The target was an HTH LytTR-type domain-containing protein from Bacillales, possibly a single domain of it.

Target sequence: MIEQIKQNYISLIGLKEETTYSLIADDLYYIESVDSKTFIYDENHVYESNKKLYELEKLLESTHFIRISKNLIVNTMYVDHVRALFNGRFEATLTNGEKVIVNRHYAKSFKEKFLK

Starting nanobody, numbered sequentially along the chain: EVQLVESGGGLVQPGGSLRLSCVGSGRTSDIVAMGWYRQAPGQEPEFLARIRTLSIGLYADSVKGRFTISRDLAKSTVYLQMDYLKPEDTAVYYCNADVDDEDDDAWGQGTQVTVSS

Folding the sequences together gives this model.
Amino acid sequence: MIEQIKQNYISLIGLKEETTYSLIADDLYYIESVDSKTFIYDENHVYESNKKLYELEKLLESTHFIRISKNLIVNTMYVDHVRALFNGRFEATLTNGEKVIVNRHYAKSFKEKFLK
Amino acid sequence: EVQLVESGGGLVQPGGSLRLSCVGSGRTSDIVAMGWYRQAPGQEPEFLARIRTLSIGLYADSVKGRFTISRDLAKSTVYLQMDYLKPEDTAVYYCNADVDDEDDDAWGQGTQVTVSS
Repeated sequence: MIEQIKQNYISLIGLKEETTYSLIADDLYYIESVDSKTFIYDENHVYESNKKLYELEKLLESTHFIRISKNLIVNTMYVDHVRALFNGRFEATLTNGEKVIVNRHYAKSFKEKFLK
Repeated sequence: EVQLVESGGGLVQPGGSLRLSCVGSGRTSDIVAMGWYRQAPGQEPEFLARIRTLSIGLYADSVKGRFTISRDLAKSTVYLQMDYLKPEDTAVYYCNADVDDEDDDAWGQGTQVTVSS
């Protein structure tokens, strides 16, 4: 009897050095828009996406990803700690030491997703 | 506010190298990322490279393997090491900073790089 393997993950398509990769969302740290292009980061690599940031935000809405600024979506699975800043902002330090800023307009949704 | 001042441009022969520097001042604690663009006469501005707080740099395909971005956080300075320069790299190079809580990025005034045989 062949057991059916249930896969409850979301994957994204990323391009790096002319090679197309299937990227498991739970392995990814953040996604950003730079110069009207979308880039996906895992721990050590960056990939280009053919989707816009808002499209990726929608694909990831059931995951730990959350929009934290107009140009940045972060995976809260990899947020190690958070520090309050002036003007209702937060500095989030990721598990790899990277720091990202949660814009005040996104702070409420970030807190609801990260701080339960 | 954030002010950026580039330096290190100049005239270089094809195959040569230059290292650009850009020093930020003012409210530098609000800078979330720094980067470089260039613009040749009659052309659209071209993104080159961007870096946040870590060593993972983002590069345009046109400069991968030849240009290296780095940052000294303590000095609020970003560098662009440019190797194997070609005449096509001739442009004004602009430093850029992504400043938190601002809709517009900060920009330097530019530094000219000329690659000529």

Every structure here was computed, and every statement about binding is a prediction drawn from a modeled interface, not a measurement.

The first step made the mutation R50D in the binder's CDR2, and computed binding went down sharply. R50 had formed a salt bridge with the target's E32 and rested against its V34. With aspartate, the model found no reliable placement for the binder. A short acid facing a glutamate probably turned attraction into repulsion, and the starting design was kept.

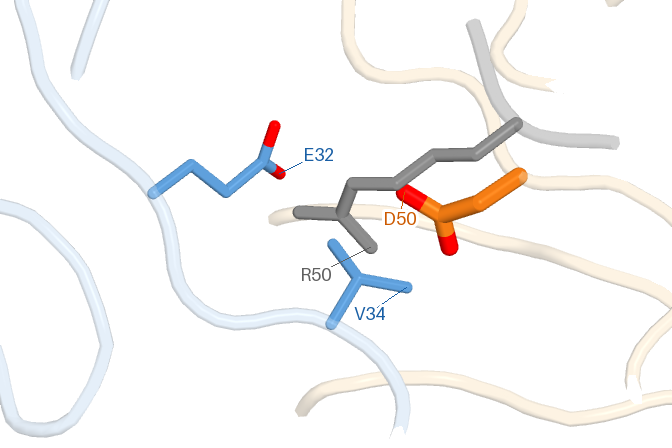
R50D near the target's E32 and V34, with the old side chain in gray, the new one in orange and target residues in blue. Only one of the repeated predictions is pictured each time, with dashes for its possible hydrogen bonds; a bond that most other predictions lack is treated as absent in the text.

The next step paired R50N with R52H, also in CDR2, and ranked worse. Both arginines had made salt bridges to the target's E32, and R52 had also lain against its Y30 and L72. The variant's position on the target was uncertain. Asparagine and histidine are shorter and largely uncharged, so they plausibly left E32 without a partner, though their separate effects were unknown.

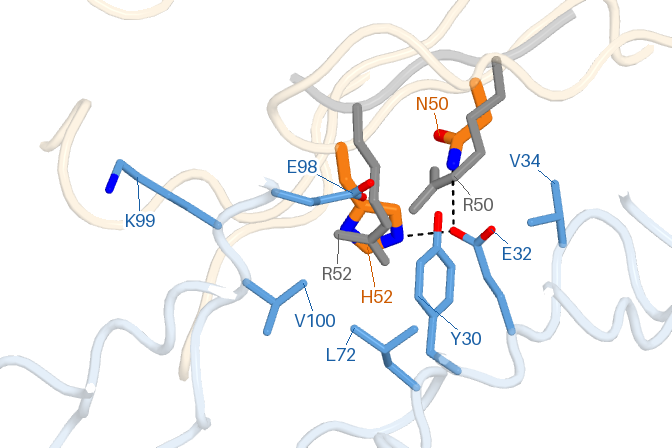
R50N and R52H, with target residues including Y30, E32, V34 and L72.

With D101F in CDR3, the binder was less likely to bind, by the model. D101 had leaned on the target's R89 and formed a salt bridge with its R104, whereas phenylalanine only grazed R89. This basic neighborhood appeared to suit a carboxylate better than an aromatic ring.

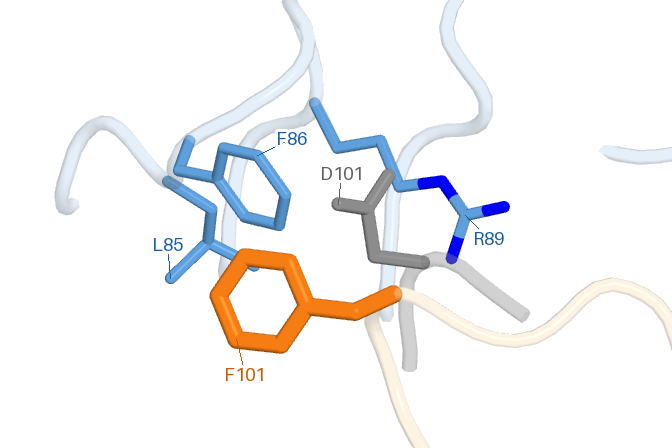
D101F near the target's L85, F86 and R89, with the old binder laid onto the new pose.

Combining D30E in CDR1 with L54Y in CDR2 left computed binding about level. The binder's D30 had made a salt bridge with the target's R89, but the longer glutamate held no lasting contact. L54 had lain along the target's N96, G97 and E98; tyrosine stayed against N96 and made a backbone hydrogen bond to E98. Either both mutations mattered little or they offset each other, and neither was kept.

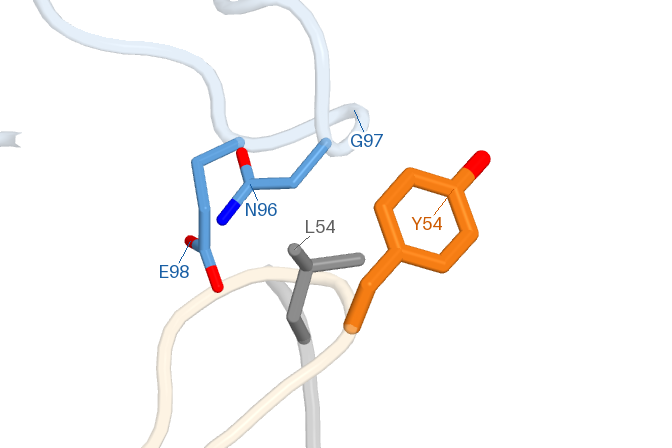
L54Y beside the target's N96, G97 and E98.

L54Y alone also ranked about the same as the starting design. In place of leucine's contacts with the target's N96, G97 and E98, tyrosine touched G97 and again hydrogen-bonded to E98 through the backbone. The ring offered no evident advantage, and by implication D30E had mattered little too. The starting design remained the best design so far.

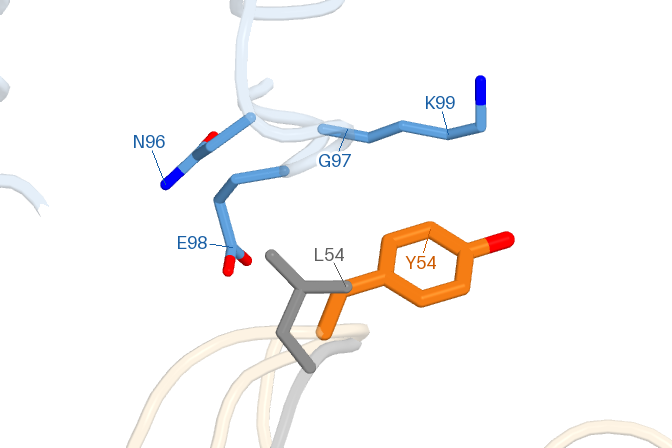
L54Y with the target's N96, G97, E98 and K99.

The following step joined L58Y in CDR2 to D103V in CDR3, and the design ranked far worse. L58 had sat against the target's hydrophobic V34 and F39, while the binder's D103 had held the target's K70 through a salt bridge and a backbone hydrogen bond. No dependable pose emerged. Tyrosine may have crowded the hydrophobic patch, and valine could not pair with a lysine, but the step did not separate these explanations.

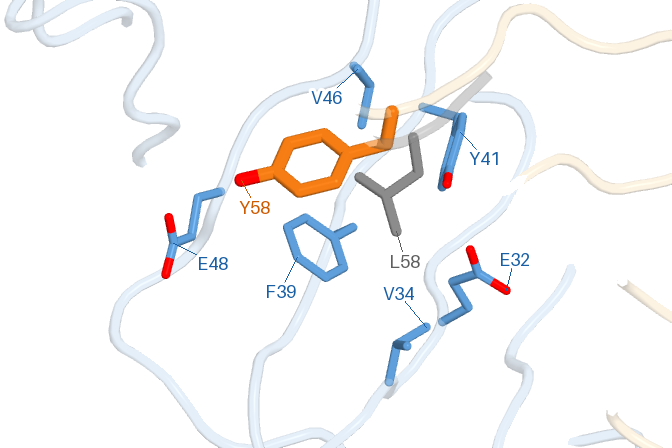
L58Y among target residues including V34, F39, Y41 and V46.

Two CDR1 mutations, V32D and M34V, made the binder more likely to bind, by the model. The binder's V32 had simply packed against the target's I101. Aspartate kept that contact and added a hydrogen bond to the backbone of I101, a reminder that a hydrophobic residue in a strand can still offer a polar partner. Binder position 34 had no consistent target contact with either side chain. The new bond was a plausible source of the gain, although an indirect effect of M34V could not be excluded. Both were carried forward in the best design so far.

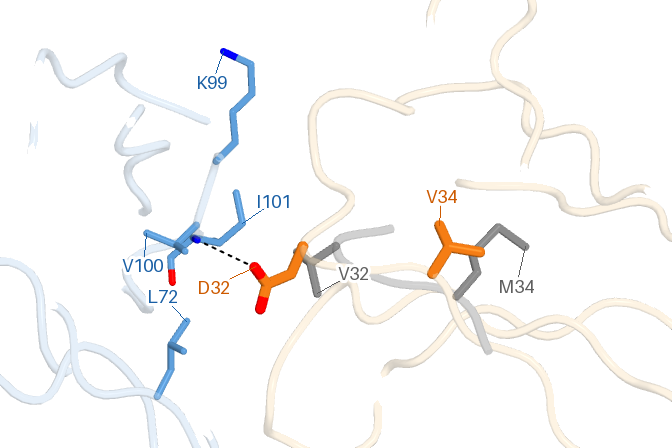
V32D and M34V, with the target's L72, K99, V100 and I101.

Next came L54G in CDR2 and D104P in CDR3, and computed binding went up. In the best design so far, L54 had lain along the target's N96, G97 and E98, with a backbone hydrogen bond to E98; glycine retained only that bond. Binder position 104 stayed clear of the target before and after. Elsewhere, the binder's D100 gained a salt bridge with the target's R104 and its D101 a backbone hydrogen bond to the target's N103, while R52 lost touch with E98. Proline may have shaped CDR3, or glycine may have let CDR2 settle differently. Both mutations were kept.

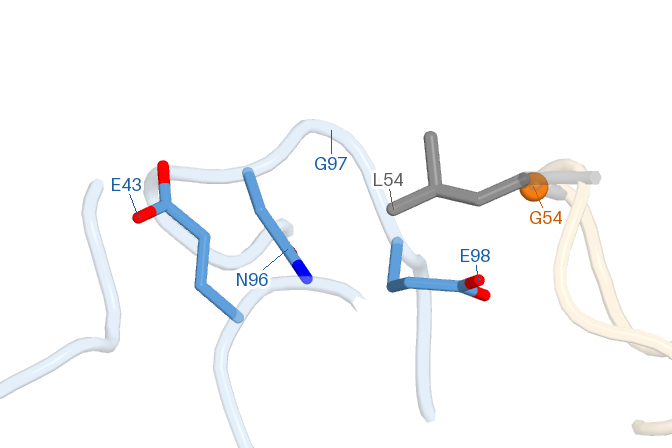
L54G near the target's E43, N96, G97 and E98.

D30G in CDR1 made no real difference to the ranking. Aspartate had packed against the target's R89 and formed a salt bridge with it, while glycine made a backbone hydrogen bond to the same residue. In CDR3, D100 and E102 gained hydrogen bonds to the target's N103, and D101 lost its backbone bonds to the target's K70 and N103. As with D30E, the salt bridge looked dispensable, but D30 stayed.

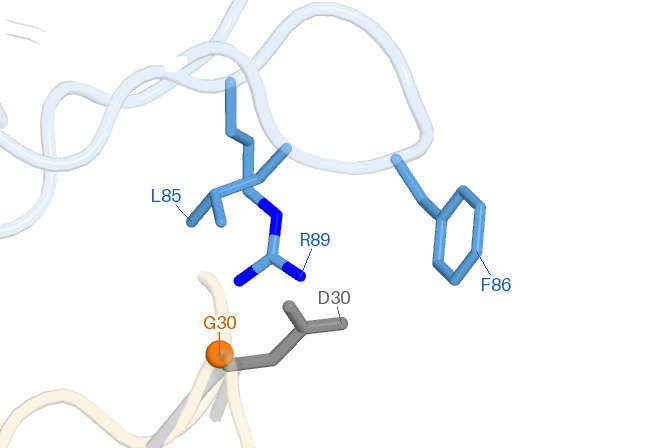
D30G beside the target's L85, F86 and R89.

After R27K in CDR1 and G57F in CDR2, the design was far less likely to bind, by the model. R27 had rested on the target's F86, and lysine did not hold that contact. G57 had just brushed the target's V46, yet phenylalanine found no stable partner. The binder shifted, separating its D30 from the target's R89 and its R52 from the target's Y30. Losing arginine's flat group from an aromatic ring could have caused this, as could added bulk at a glycine.

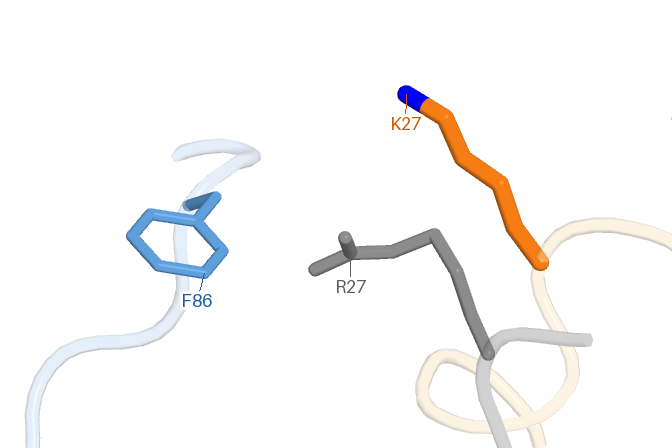
R27K next to the target's F86.

The single mutation S55G in CDR2 ranked better. Serine and glycine both made only glancing contact with the target's E98, so the differences lay in neighboring residues. The binder's T53 exchanged a hydrogen bond to the backbone of the target's K99 for one joining the two backbones. I56 moved from the target's N44 to its H45, and G54 gave up its bond to E98. Glycine's freedom probably let the loop fit the target's strand more comfortably, and this became the best design so far.

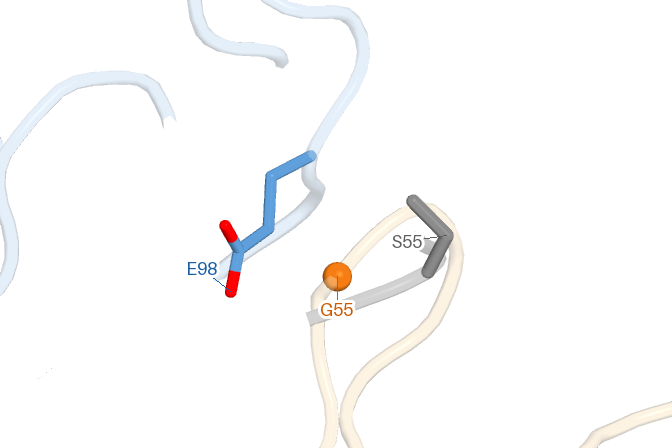
S55G near the target's E98, with the old binder laid onto the new pose.

Computed binding went down when T53H and G54Y were introduced together in CDR2. Histidine still packed against the target's K99 but lacked threonine's backbone-to-backbone bond. G54 had lightly touched the target's G97 and E98, whereas tyrosine made no regular contact. In CDR3, D100 gained contacts with the target's R89, N103 and R104, while E102 let go of its H105. Since tyrosine at 54 had been tolerated earlier, T53H was a reasonable suspect, though the loop had changed in the meantime.

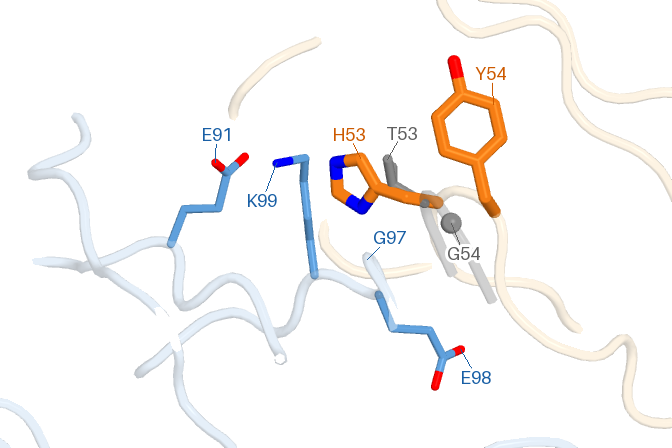
T53H and G54Y with the target's E91, G97, E98 and K99.

The next step made D32V and G55S, restoring two starting residues, and ranked far worse. Valine packed against the target's I101 but could not make aspartate's hydrogen bond to its backbone. Serine, like glycine, scarcely reached the target's E98, and the older CDR2 contacts returned. The binder also lost its R27 contact with F86, its R52 contact with L72 and the backbone bond from its D30 to R89. The result agreed with the earlier gain from S55G and suggested, without isolating it, a contribution from D32.

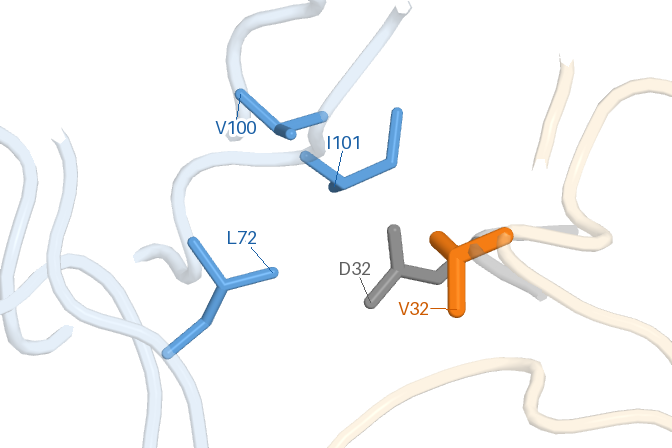
D32V beside the target's L72, V100 and I101.

G54K in CDR2 with D101E in CDR3 left the binder less likely to bind, by the model. Lysine lost glycine's faint contact with the target's G97 and E98. The binder's D101 had nestled against the target's S69, K70 and N103. Glutamate kept that packing and a hydrogen bond to the backbone of K70, but the bonds from its own backbone to K70 and N103 disappeared. So did the binder's backbone bonds from T53 to K99 and from D30 to R89. A longer acid may have pushed CDR3 outward, or lysine may have disturbed CDR2.

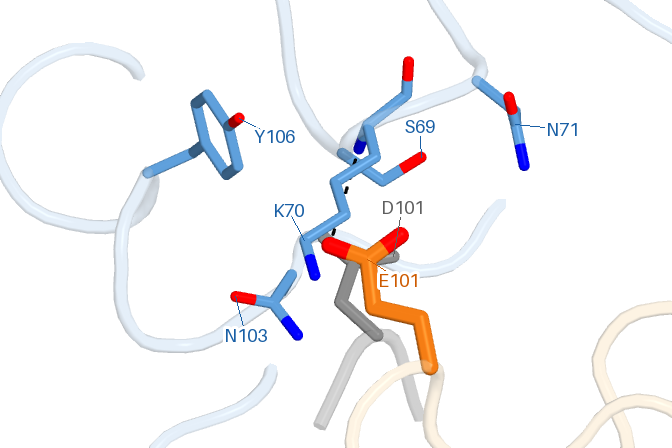
D101E among target residues including S69, K70 and N103.

With S29R in CDR1 and E102D in CDR3, computed binding held roughly steady. S29 had skimmed the target's L85, and arginine brought a positive charge close to the target's R83. E102 had packed against and hydrogen-bonded to the target's H105. Aspartate bonded to both N103 and H105 and formed a salt bridge with the target's R104, while the binder's D100 gained one with R89. Repulsion in one loop may have canceled attraction in the other, or neither mattered much. The pair was not kept.

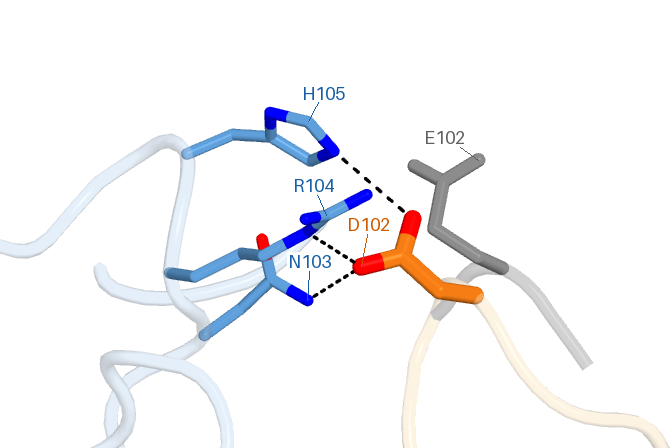
E102D with the target's N103, R104 and H105.

E102D was then combined with D32I in CDR1, and the design ranked worse. D102 again traded glutamate's packing on the target's H105 for added bonds to its N103 and R104. Isoleucine touched the target's I101 without bonding to its backbone. As in the step containing D32V, the binder's R27 left F86, its R52 left L72 and its D30 lost the backbone bond to R89. That repeated pattern pointed toward the loss of D32, although it was never changed alone.

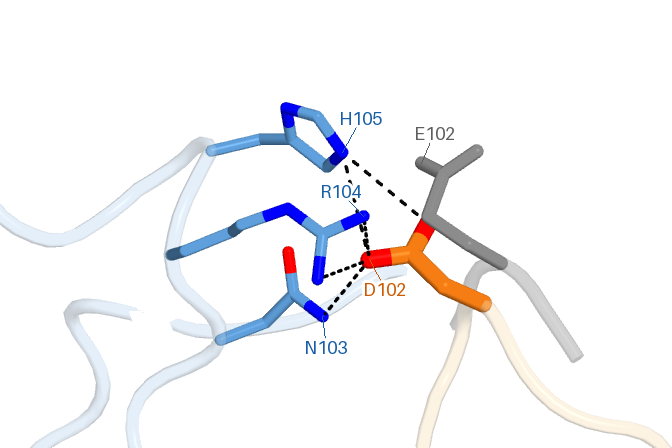
E102D near the target's N103, R104 and H105.

Computed binding went down steeply with R50N and I56L, both in CDR2. Asparagine still touched the target's V34 but lost the salt bridge to its E32. I56 had lain against the target's Y41, H45 and V46, whereas leucine met E98 in a displaced pose. The binder's D32 moved from the target's I101 to its R89 and N103, and the bond from T53 to K99 broke. Every variant lacking R50 had fared worse, which suggested that its salt bridge anchored the pose, though I56L may have added to the loss.

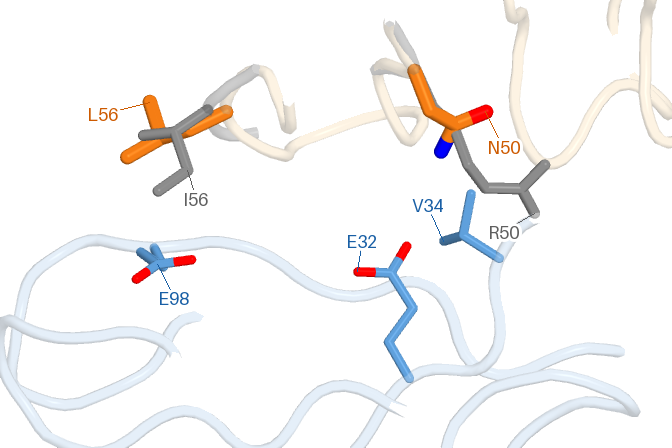
R50N and I56L with the target's E32, V34 and E98, the old binder laid onto the new pose.

The CDR2 pair G55A and L58F was much less likely to bind, by the model. G55 had been barely in reach of the target's E98, and L58 had packed against its V34 and F39. The variant could not be placed with confidence. Alanine may have restricted the loop, as serine seemed to, and phenylalanine may have been too bulky, like tyrosine before it.

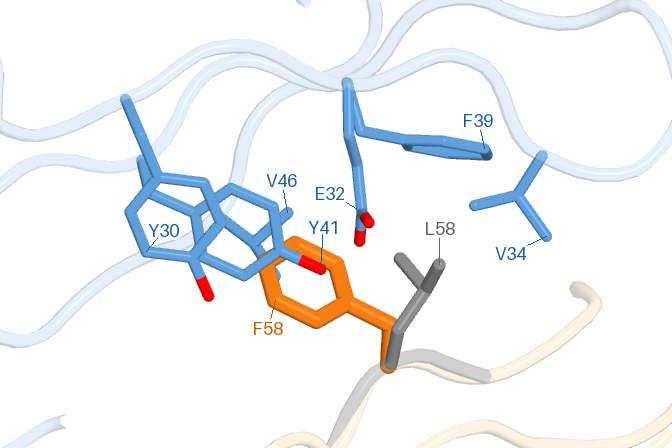
L58F near target residues including V34, F39 and Y41, with the variant laid onto the earlier design's pose.

The best design overall carried V32D, M34V, L54G, S55G and D104P. It ranked far better than the start, and its interface was predicted with confidence.

Final sequence: EVQLVESGGGLVQPGGSLRLSCVGSGRTSDIDAVGWYRQAPGQEPEFLARIRTGGIGLYADSVKGRFTISRDLAKSTVYLQMDYLKPEDTAVYYCNADVDDEDPDAWGQGTQVTVSS

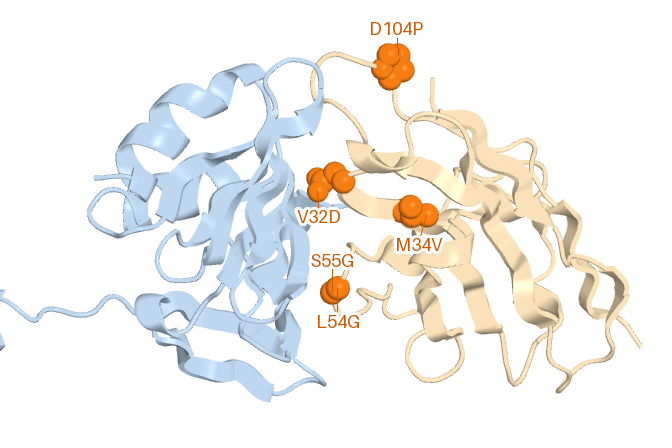
The whole final complex, with the target in pale blue, the binder in pale orange and side chains that differ from the start as orange spheres.

For this target, the predictions favored a long, positive side chain facing its E32, supplied by the binder's R50 and backed by R52, which also lay on the target's Y30 and L72. Hydrophobic residues surrounded this anchor: the binder's F47 against the target's V34 and D35, L58 against V34 and F39, and I56 against Y41, H45 and V46. The binder's R27 rested on the target's F86.

They also favored access to the target's backbone. A short acid at binder position 32 reached the target's I101, and T53 paired with its K99, apparently helped by glycine at 55. In CDR3, D101 fitted against the target's S69, K70 and N103, while position 102 could reach H105 with either acid. Extra salt bridges did not reliably raise predicted binding, and the one from the binder's D30 to the target's R89 could be spared.

The clearest things to avoid, by the predictions, were an acid at binder position 50, an aromatic ring at 101 and serine in place of glycine at 55. Paired mutations argued more tentatively against aromatics at 57 and 58, hydrophobic residues at 32, a longer acid at 101, and replacing R27, T53 or I56.